Worked designs for a minibinder against a serine/threonine-protein kinase from Streptomyces

The target is a serine/threonine-protein kinase from Streptomyces, and the sequence shown may be one domain of it.

Target sequence: MDELGPDDAREIAGYRLRARLGEGGMGVVYLSHTRGGQPVALKVVRREYAQDQEFRRRFTQEVDAARRVHGAYTAPVLDSFTDGPEPWLAVSYVPGPSLSSAVTRHGALPVPTVLQLLGGIAEALQTIHAAGVIHRDLKPSNVLLASDGPRVIDFGIARA

Starting binder, the first reference: MIKFKVKESDGEAIIEIEGDPDDDAKVAKGLRKLAKNLSEIKDADDAILSIARDDDDEDKYIFSVVLHAKSMKKMLKASEEKEEK

A model of the two together, with the target as the first chain:
Amino acid sequence: MDELGPDDAREIAGYRLRARLGEGGMGVVYLSHTRGGQPVALKVVRREYAQDQEFRRRFTQEVDAARRVHGAYTAPVLDSFTDGPEPWLAVSYVPGPSLSSAVTRHGALPVPTVLQLLGGIAEALQTIHAAGVIHRDLKPSNVLLASDGPRVIDFGIARA
Amino acid sequence: MIKFKVKESDGEAIIEIEGDPDDDAKVAKGLRKLAKNLSEIKDADDAILSIARDDDDEDKYIFSVVLHAKSMKKMLKASEEKEEK
């Protein structure tokens, strides 16, 4: 979790930006909160990619797919805006490391933890499938380890 | 198609489930079977869980659990019995 840089907005659509959670080639993920104080991960598309029609189409598809998924082992969509100059998606913030980070740091995990992860990932996949979504990018960085179980994130990519 | 594979390498057992994203219900069933098999190994304290794409088919995922060598012999025996039955 990093401090905001000089090029970061302080607020987007009423979401006050608190920190950077991550950065990719297509956009930046910020920590923010709803009006009621619920923490969110706000994924914001960079302006240079927001003008690319093909990229906007893919992002809109991701948002639409993500909105269909509701379950205990996923991070549901709370809010989104795909039609503006800077499209964004707000999902529930999951405090905890990714499976990728945990494996890099610790290697092996206790068997009870692995059992919990296997069960939770299985349930998440069933929830995603029941919503008509295919998670085409399931990887360790897309599995977060919350205190009460795993959370599968970034499941919004649907295959045409 | 779910493939349950057990491999022996350098004193470690590697248990793999091959999953197709278009078949999530079968992947979920395979993951539960893997968890059940792992829970029956009493000498295993730690395991490495990994998820990777299939080298030959980028649309498929491989879930792997890697165990210590002493646990490997029990896991191999359990896996062979279920395949033969």

Every structure here is a computer prediction, and so is every verdict on binding; nothing was measured in the laboratory.

Q: Do p.Asp24Asn and p.Ala25Leu together give this binder better affinity for the target than the reference has?

A: Yes, better predicted affinity. Both residues sit near the start of the binder's helix 1. Asp24 rests against the target's His129, while Ala25 has no steady contact. After the change, Asn24 lies against target Leu125, Ile134 and His135 and its side chain hydrogen-bonds to the backbone of His135; Leu25 reaches Gln126 and His129. A likely reason is that a neutral amide and a larger nonpolar side chain use this surface more fully, though this design cannot separate the two. Both mutations enter the reference.

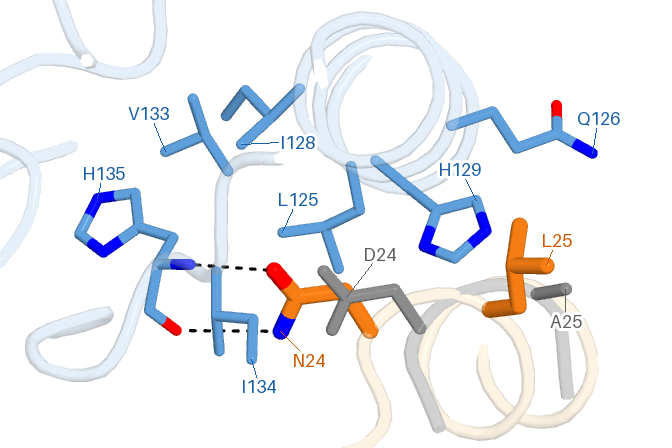
Close-up of p.Asp24Asn and p.Ala25Leu, with the old side chains in gray, the new ones in orange and target residues, including Leu125, His129, Ile134 and His135, in blue. Throughout, dashed lines are the polar contacts of just the one model drawn; some don't hold up in repeat predictions, and the text doesn't count them.

Q: For my report I need a short answer, if you would be so kind: what is the expected effect of p.Ala28Trp on binding?

A: It is expected to diminish binding. Ala28 lies in the middle of helix 1, against target Ala122. Trp28 touches Ala122, Leu125 and Gln126, so it gains contact itself. Its neighbors pay, however: Asn24 loses Leu125 and its hydrogen bond to the His135 backbone, shifting to His129, and Leu25 loses Gln126. The large aromatic ring is probably too bulky for this close-fitting spot. The reference keeps Ala28.

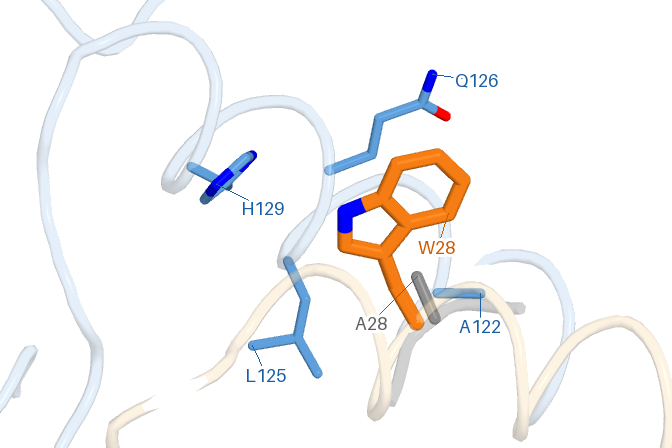
Close-up of p.Ala28Trp, with target residues Ala122, Leu125, Gln126 and His129.

Q: Tell me whether the variant with p.Asp22Tyr, p.Arg32His and p.Ile51Tyr gains or loses affinity for the target.

A: It loses affinity, by prediction. Asp22, in a loop before helix 1, forms a salt bridge with target Arg136; Tyr22 only lies against that arginine. Arg32, on helix 1, touches Ala122 and hydrogen-bonds to Gln126; His32 keeps the first contact and loses the second. Ile51, on strand 3, sits against Lys139 and Pro140; Tyr51 adds Leu138 and a hydrogen bond to the backbone of Lys139. Tyr61 meanwhile drops its hydrogen bonds to the backbone of Arg136 and Asp137. The lost charge pairing may weigh most, but three mutations came together and none can be blamed alone. The reference stays as it was.

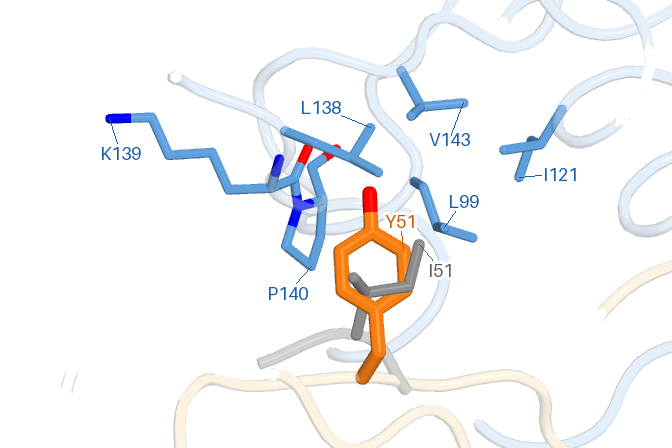
Close-up of p.Ile51Tyr, with target residues including Leu138, Lys139 and Pro140.

Q: I hope you don't mind my asking, but do p.Gly19Val, p.Val27Thr and p.Ala35Gly together reduce how well the binder holds onto the target?

A: No, the predicted hold becomes firmer. Residue 19, on strand 2, has no steady target contact as Gly or as Val. Residue 27, on helix 1, lies against target Leu125 either way. Ala35, further along the helix, rests on Leu118, whereas Gly35 makes only marginal contact with Leu115 and Leu118. Leu25 also loses Gln126. The contacts therefore do not explain the gain, and it cannot be assigned to any one mutation. All three join the reference.

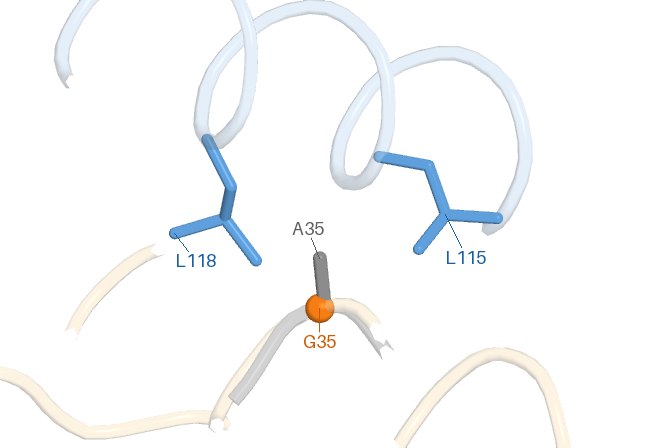
Close-up of p.Ala35Gly, with target residues Leu115 and Leu118.

Q: Does p.Asn24Asp give this binder better affinity for the target than the reference has?

A: No, far poorer predicted affinity. Asn24 lies against target Leu125, Ile134 and His135 and hydrogen-bonds to the backbone of His135. Asp24 keeps only Leu125, and Arg53 on strand 3 loses its hydrogen bond to the backbone of Arg136. As the only change, this isolates position 24: a neutral amide apparently suits the site much better than a negative charge of nearly the same size. Asn24 stays in the reference.

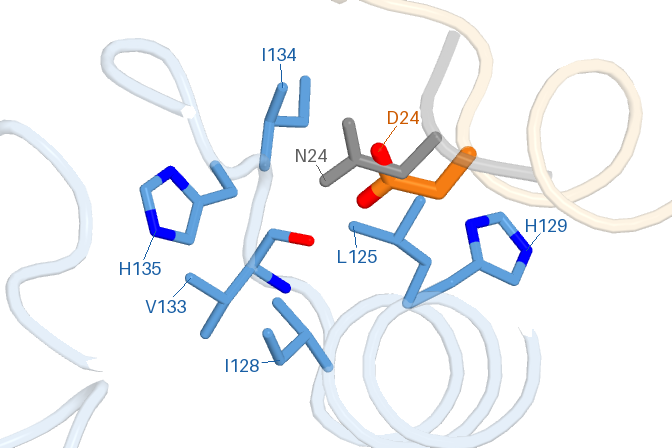
Close-up of p.Asn24Asp, with target residues including Leu125, Ile134 and His135.

Q: For my report I need a short answer, if you would be so kind: what is the expected effect of p.Asp46Phe with p.Phe63Glu on binding?

A: Together they are expected to diminish binding strongly. Asp46, in a loop, rests against target Ala108; Phe46 moves to Leu109 and Pro110. Phe63, on strand 4, lies against Leu138, which Glu63 hardly meets. Tyr61 also loses Leu138 and its hydrogen bond to the backbone of Asp137, and Arg53 loses its bond to the backbone of Arg136 and ends up near the like-charged Lys139. A charged Glu is probably a poor partner for Leu138, but the pair is not separated. The reference is unchanged.

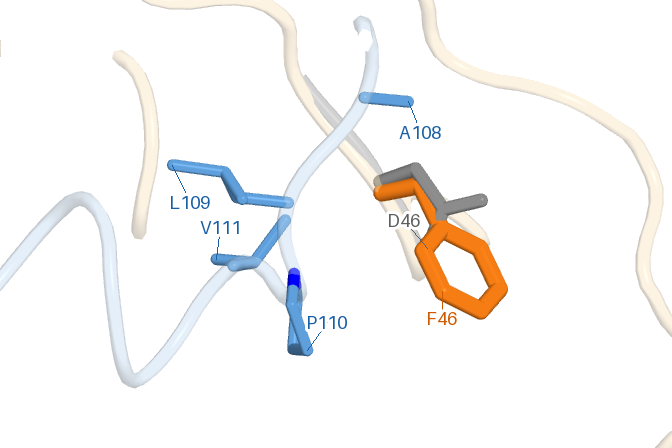
Close-up of p.Asp46Phe, with target residues Ala108, Leu109, Pro110 and Val111.

Q: Tell me whether the variant with p.Ala28Val and p.Ala44Ser gains or loses affinity for the target.

A: It loses affinity, by prediction. Val28 touches target Ala122 and Gln126, where Ala28 meets only Ala122. Ser44, in a loop, settles against Val111, which Ala44 hardly reaches. Yet Asn24 loses Leu125, His135 and its hydrogen bond to the His135 backbone, moving to His129. Added bulk at position 28 may again disturb Asn24, as with Trp28, although Ser44 could contribute. The reference keeps both alanines.

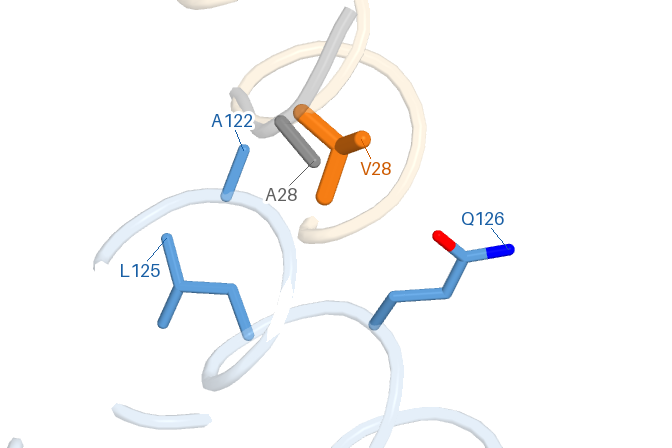
Close-up of p.Ala28Val, with target residues Ala122, Leu125 and Gln126.

Q: I hope you don't mind my asking, but do p.Leu34His and p.Ala44Pro together reduce how well the binder holds onto the target?

A: Yes, the predicted hold is greatly reduced. In the reference, Leu34 on helix 1 lies against target Leu118, and Ala44 has a marginal contact with Val111. The variant's binding position is not predicted reliably, so its new contacts cannot be read. Polar His may suit the nonpolar Leu118 less well than Leu does, but the share of each mutation is unknown. Neither is kept.

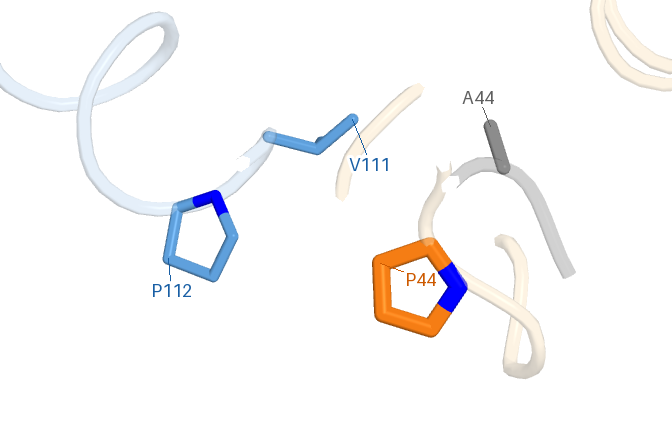
Close-up of p.Ala44Pro, with the variant laid onto the earlier design's pose and target residues Val111 and Pro112.

Q: Do p.Asp22Tyr, p.Leu31Met and p.Arg32His together give this binder better affinity for the target than the reference has?

A: No, far poorer predicted affinity. Asp22 gives up its salt bridge with target Arg136, and Tyr22 lies against His129 instead. Leu31, on helix 1, touches Ile121 and Ala122; Met31 touches Leu118. Arg32 contacts Ala122 and hydrogen-bonds to Gln126, while His32 has no steady contact. Asn24 also loses Ile134, His135 and its hydrogen bond. Loss of the charge pairing is one plausible cause among several. The reference stands.

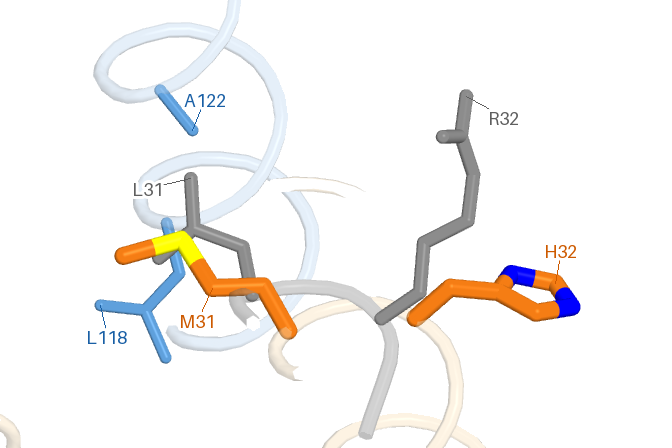
Close-up of p.Leu31Met and p.Arg32His, with the old binder laid onto the new pose and target residues Leu118 and Ala122.

Q: For my report I need a short answer, if you would be so kind: what is the expected effect of p.Pro21Val on binding?

A: It is expected to enhance binding. Residue 21 sits in the loop before helix 1 and has only marginal contact with target Ile134, His135 and Arg136, before and after. The one recorded gain is elsewhere, where Ile51 now also rests against Leu138. The contacts at position 21 do not explain the improvement. Val21 enters the reference.

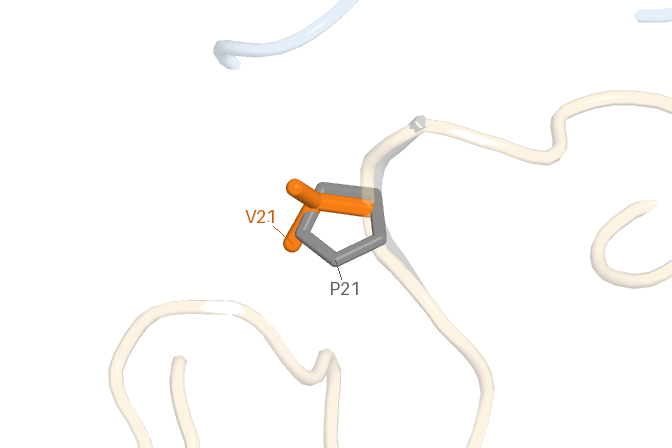
Close-up of p.Pro21Val, where no target residue is close enough to be drawn.

Q: Tell me whether the variant with p.Asp22Asn, p.Asp45Lys and p.Asp46Arg gains or loses affinity for the target.

A: Neither; predicted affinity is about unchanged. Asp22 now has only marginal contact with target Ile134 and Arg136, and Asn22 hydrogen-bonds to Arg136. Residue 45 bonds to Val111 backbone to backbone, which Lys45 preserves. Arg46 keeps Ala108 and Leu109, adds Pro110 and hydrogen-bonds to the backbone of Ala108. Against this, Asn24 trades its His135 backbone bond for one to Val133 and loses Leu125 and Ile134. Gains and losses may cancel. The reference is retained.

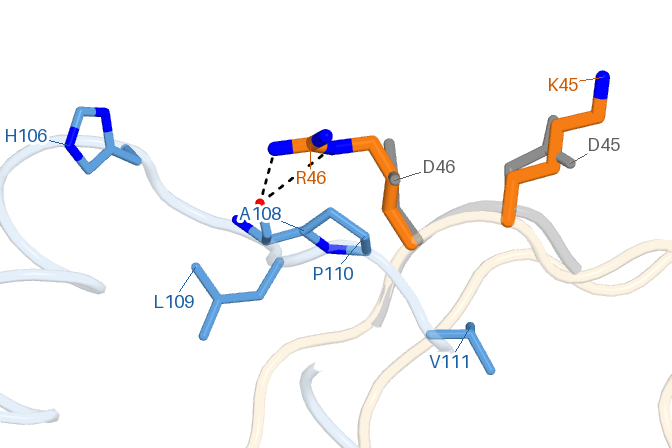
Close-up of p.Asp46Arg and p.Asp45Lys, with target residues including Ala108, Leu109, Pro110 and Val111.

Q: I hope you don't mind my asking, but do p.Asp22Gly, p.Asn24Pro and p.Leu31Phe together reduce how well the binder holds onto the target?

A: Yes, the predicted hold is greatly reduced. Gly22 keeps only a marginal contact with target Ile134. Pro24 touches His129 and loses Leu125, Ile134, His135 and the hydrogen bond that Asn24 makes. Phe31 meets Leu118, Ala122 and Leu125 in place of Ile121 and Ala122. New salt bridges from Glu58 and Asp59 to Arg136 do not rescue the design. Pro lacks the polar amide of Asn, which may matter here, but the three are not separated. None is carried forward.

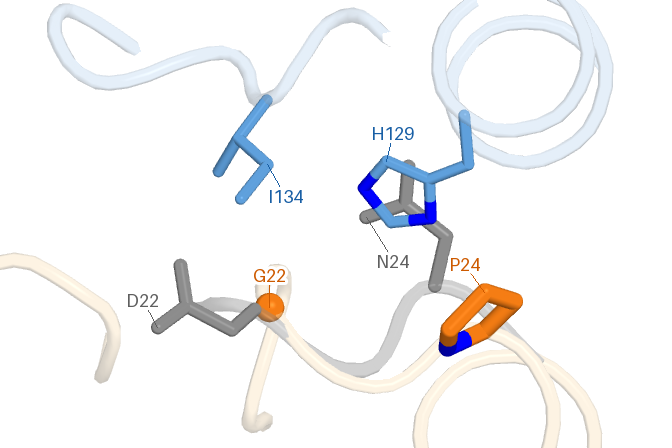
Close-up of p.Asn24Pro and p.Asp22Gly, with the old binder laid onto the new pose and target residues His129 and Ile134.

Q: Do p.Asn24Asp, p.Leu25Met and p.Arg53Pro together give this binder better affinity for the target than the reference has?

A: No, poorer predicted affinity. Asp24 here retains target Leu125 and the hydrogen bond to the His135 backbone, but loses its contacts with Ile134 and His135 side by side. Met25 touches His129, as Leu25 does, and Gln126 as well. Pro53 has no steady contact, so Arg53's hydrogen bond to the Arg136 backbone is gone; Tyr61 also loses two of its backbone bonds, to His135 and Asp137. Pro cannot replace the polar side chain of Arg, a likely part of the loss. The reference is unchanged.

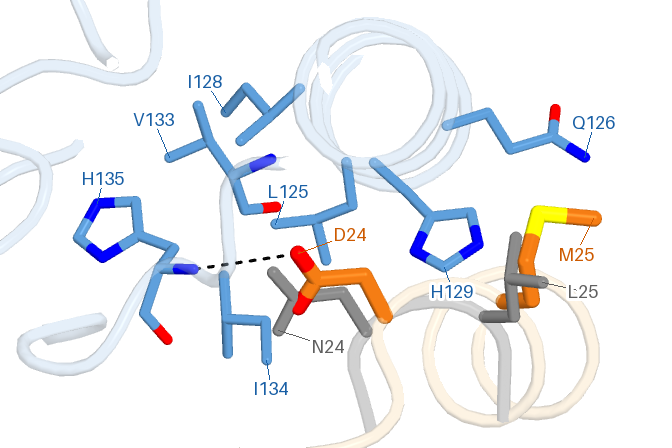
Close-up of p.Asn24Asp and p.Leu25Met, with target residues including Leu125, Gln126, His129 and His135.

Q: For my report I need a short answer, if you would be so kind: what is the expected effect of p.Asp22Asn with p.Ile62Val on binding?

A: Together they are expected to have almost no effect. Asn22 hydrogen-bonds to target Arg136, where Asp22 has only marginal contact. Residue 62, on strand 4, has no steady target contact as Ile or Val. The new polar bond is apparently worth little overall. The reference keeps Asp22 and Ile62.

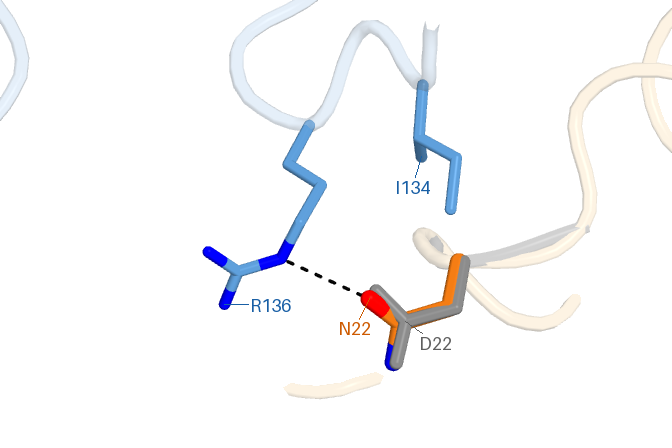
Close-up of p.Asp22Asn, with target residues Ile134 and Arg136.

Q: Tell me whether the variant with p.Asn24Trp, p.Leu34Ser and p.Asp45Trp gains or loses affinity for the target.

A: It loses a great deal of affinity, by prediction. The reference has Asn24 bonded to the His135 backbone, Leu34 against target Leu118, and residue 45 joined to Val111 backbone to backbone. No reliable binding position is predicted for the variant, so its contacts cannot be compared. Small, polar Ser probably serves Leu118 poorly, but the mutations are not separated. The reference stands.

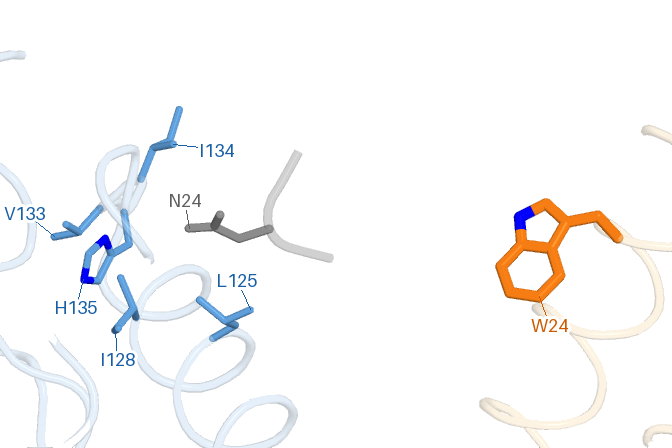
Close-up of p.Asn24Trp, with the variant laid onto the earlier design's pose and target residues including Leu125, Ile134 and His135.

The last reference is therefore the best design, predicted to bind far better than the start. It carries p.Gly19Val, p.Pro21Val, p.Asp24Asn, p.Ala25Leu, p.Val27Thr and p.Ala35Gly.

Final binder: MIKFKVKESDGEAIIEIEVDVDDNLKTAKGLRKLGKNLSEIKDADDAILSIARDDDDEDKYIFSVVLHAKSMKKMLKASEEKEEK

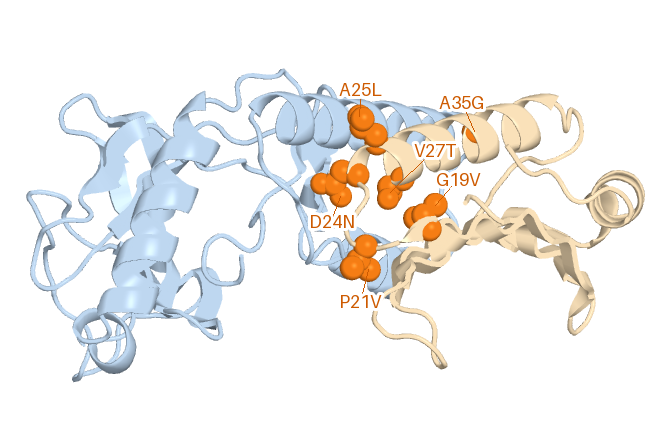
The whole final complex, with the target in pale blue, the binder in pale orange and the side chains that differ from the start as orange spheres.

What does this target want from a binder? The predictions favor a helix whose first turn offers a neutral, polar Asn24 to Leu125, Ile134 and His135; changing it to Asp alone is strongly unfavorable, and Pro and Trp appear only in losing sets. Position 28 favors small Ala, since Trp alone and Val in a pair both lose. Leu31 and Leu34 supply nonpolar contact with Ile121, Ala122 and Leu118, and every set that replaces either does far worse. Arg32 is best kept for Gln126, though His was tried only in company.

On the strands, the predictions favor keeping Arg53 and Tyr61 for hydrogen bonds to the target backbone around His135 to Leu138, and nonpolar Phe63 beside Leu138. Loop residues 45 and 47 bond through their own backbones, and Lys at 45 is tolerated. Position 22 accepts Asp or Asn, while Tyr and Gly occur only in losing sets. The general cautions are to avoid bulk at 28 and negative charge at 24, and to treat lessons from combined mutations as provisional.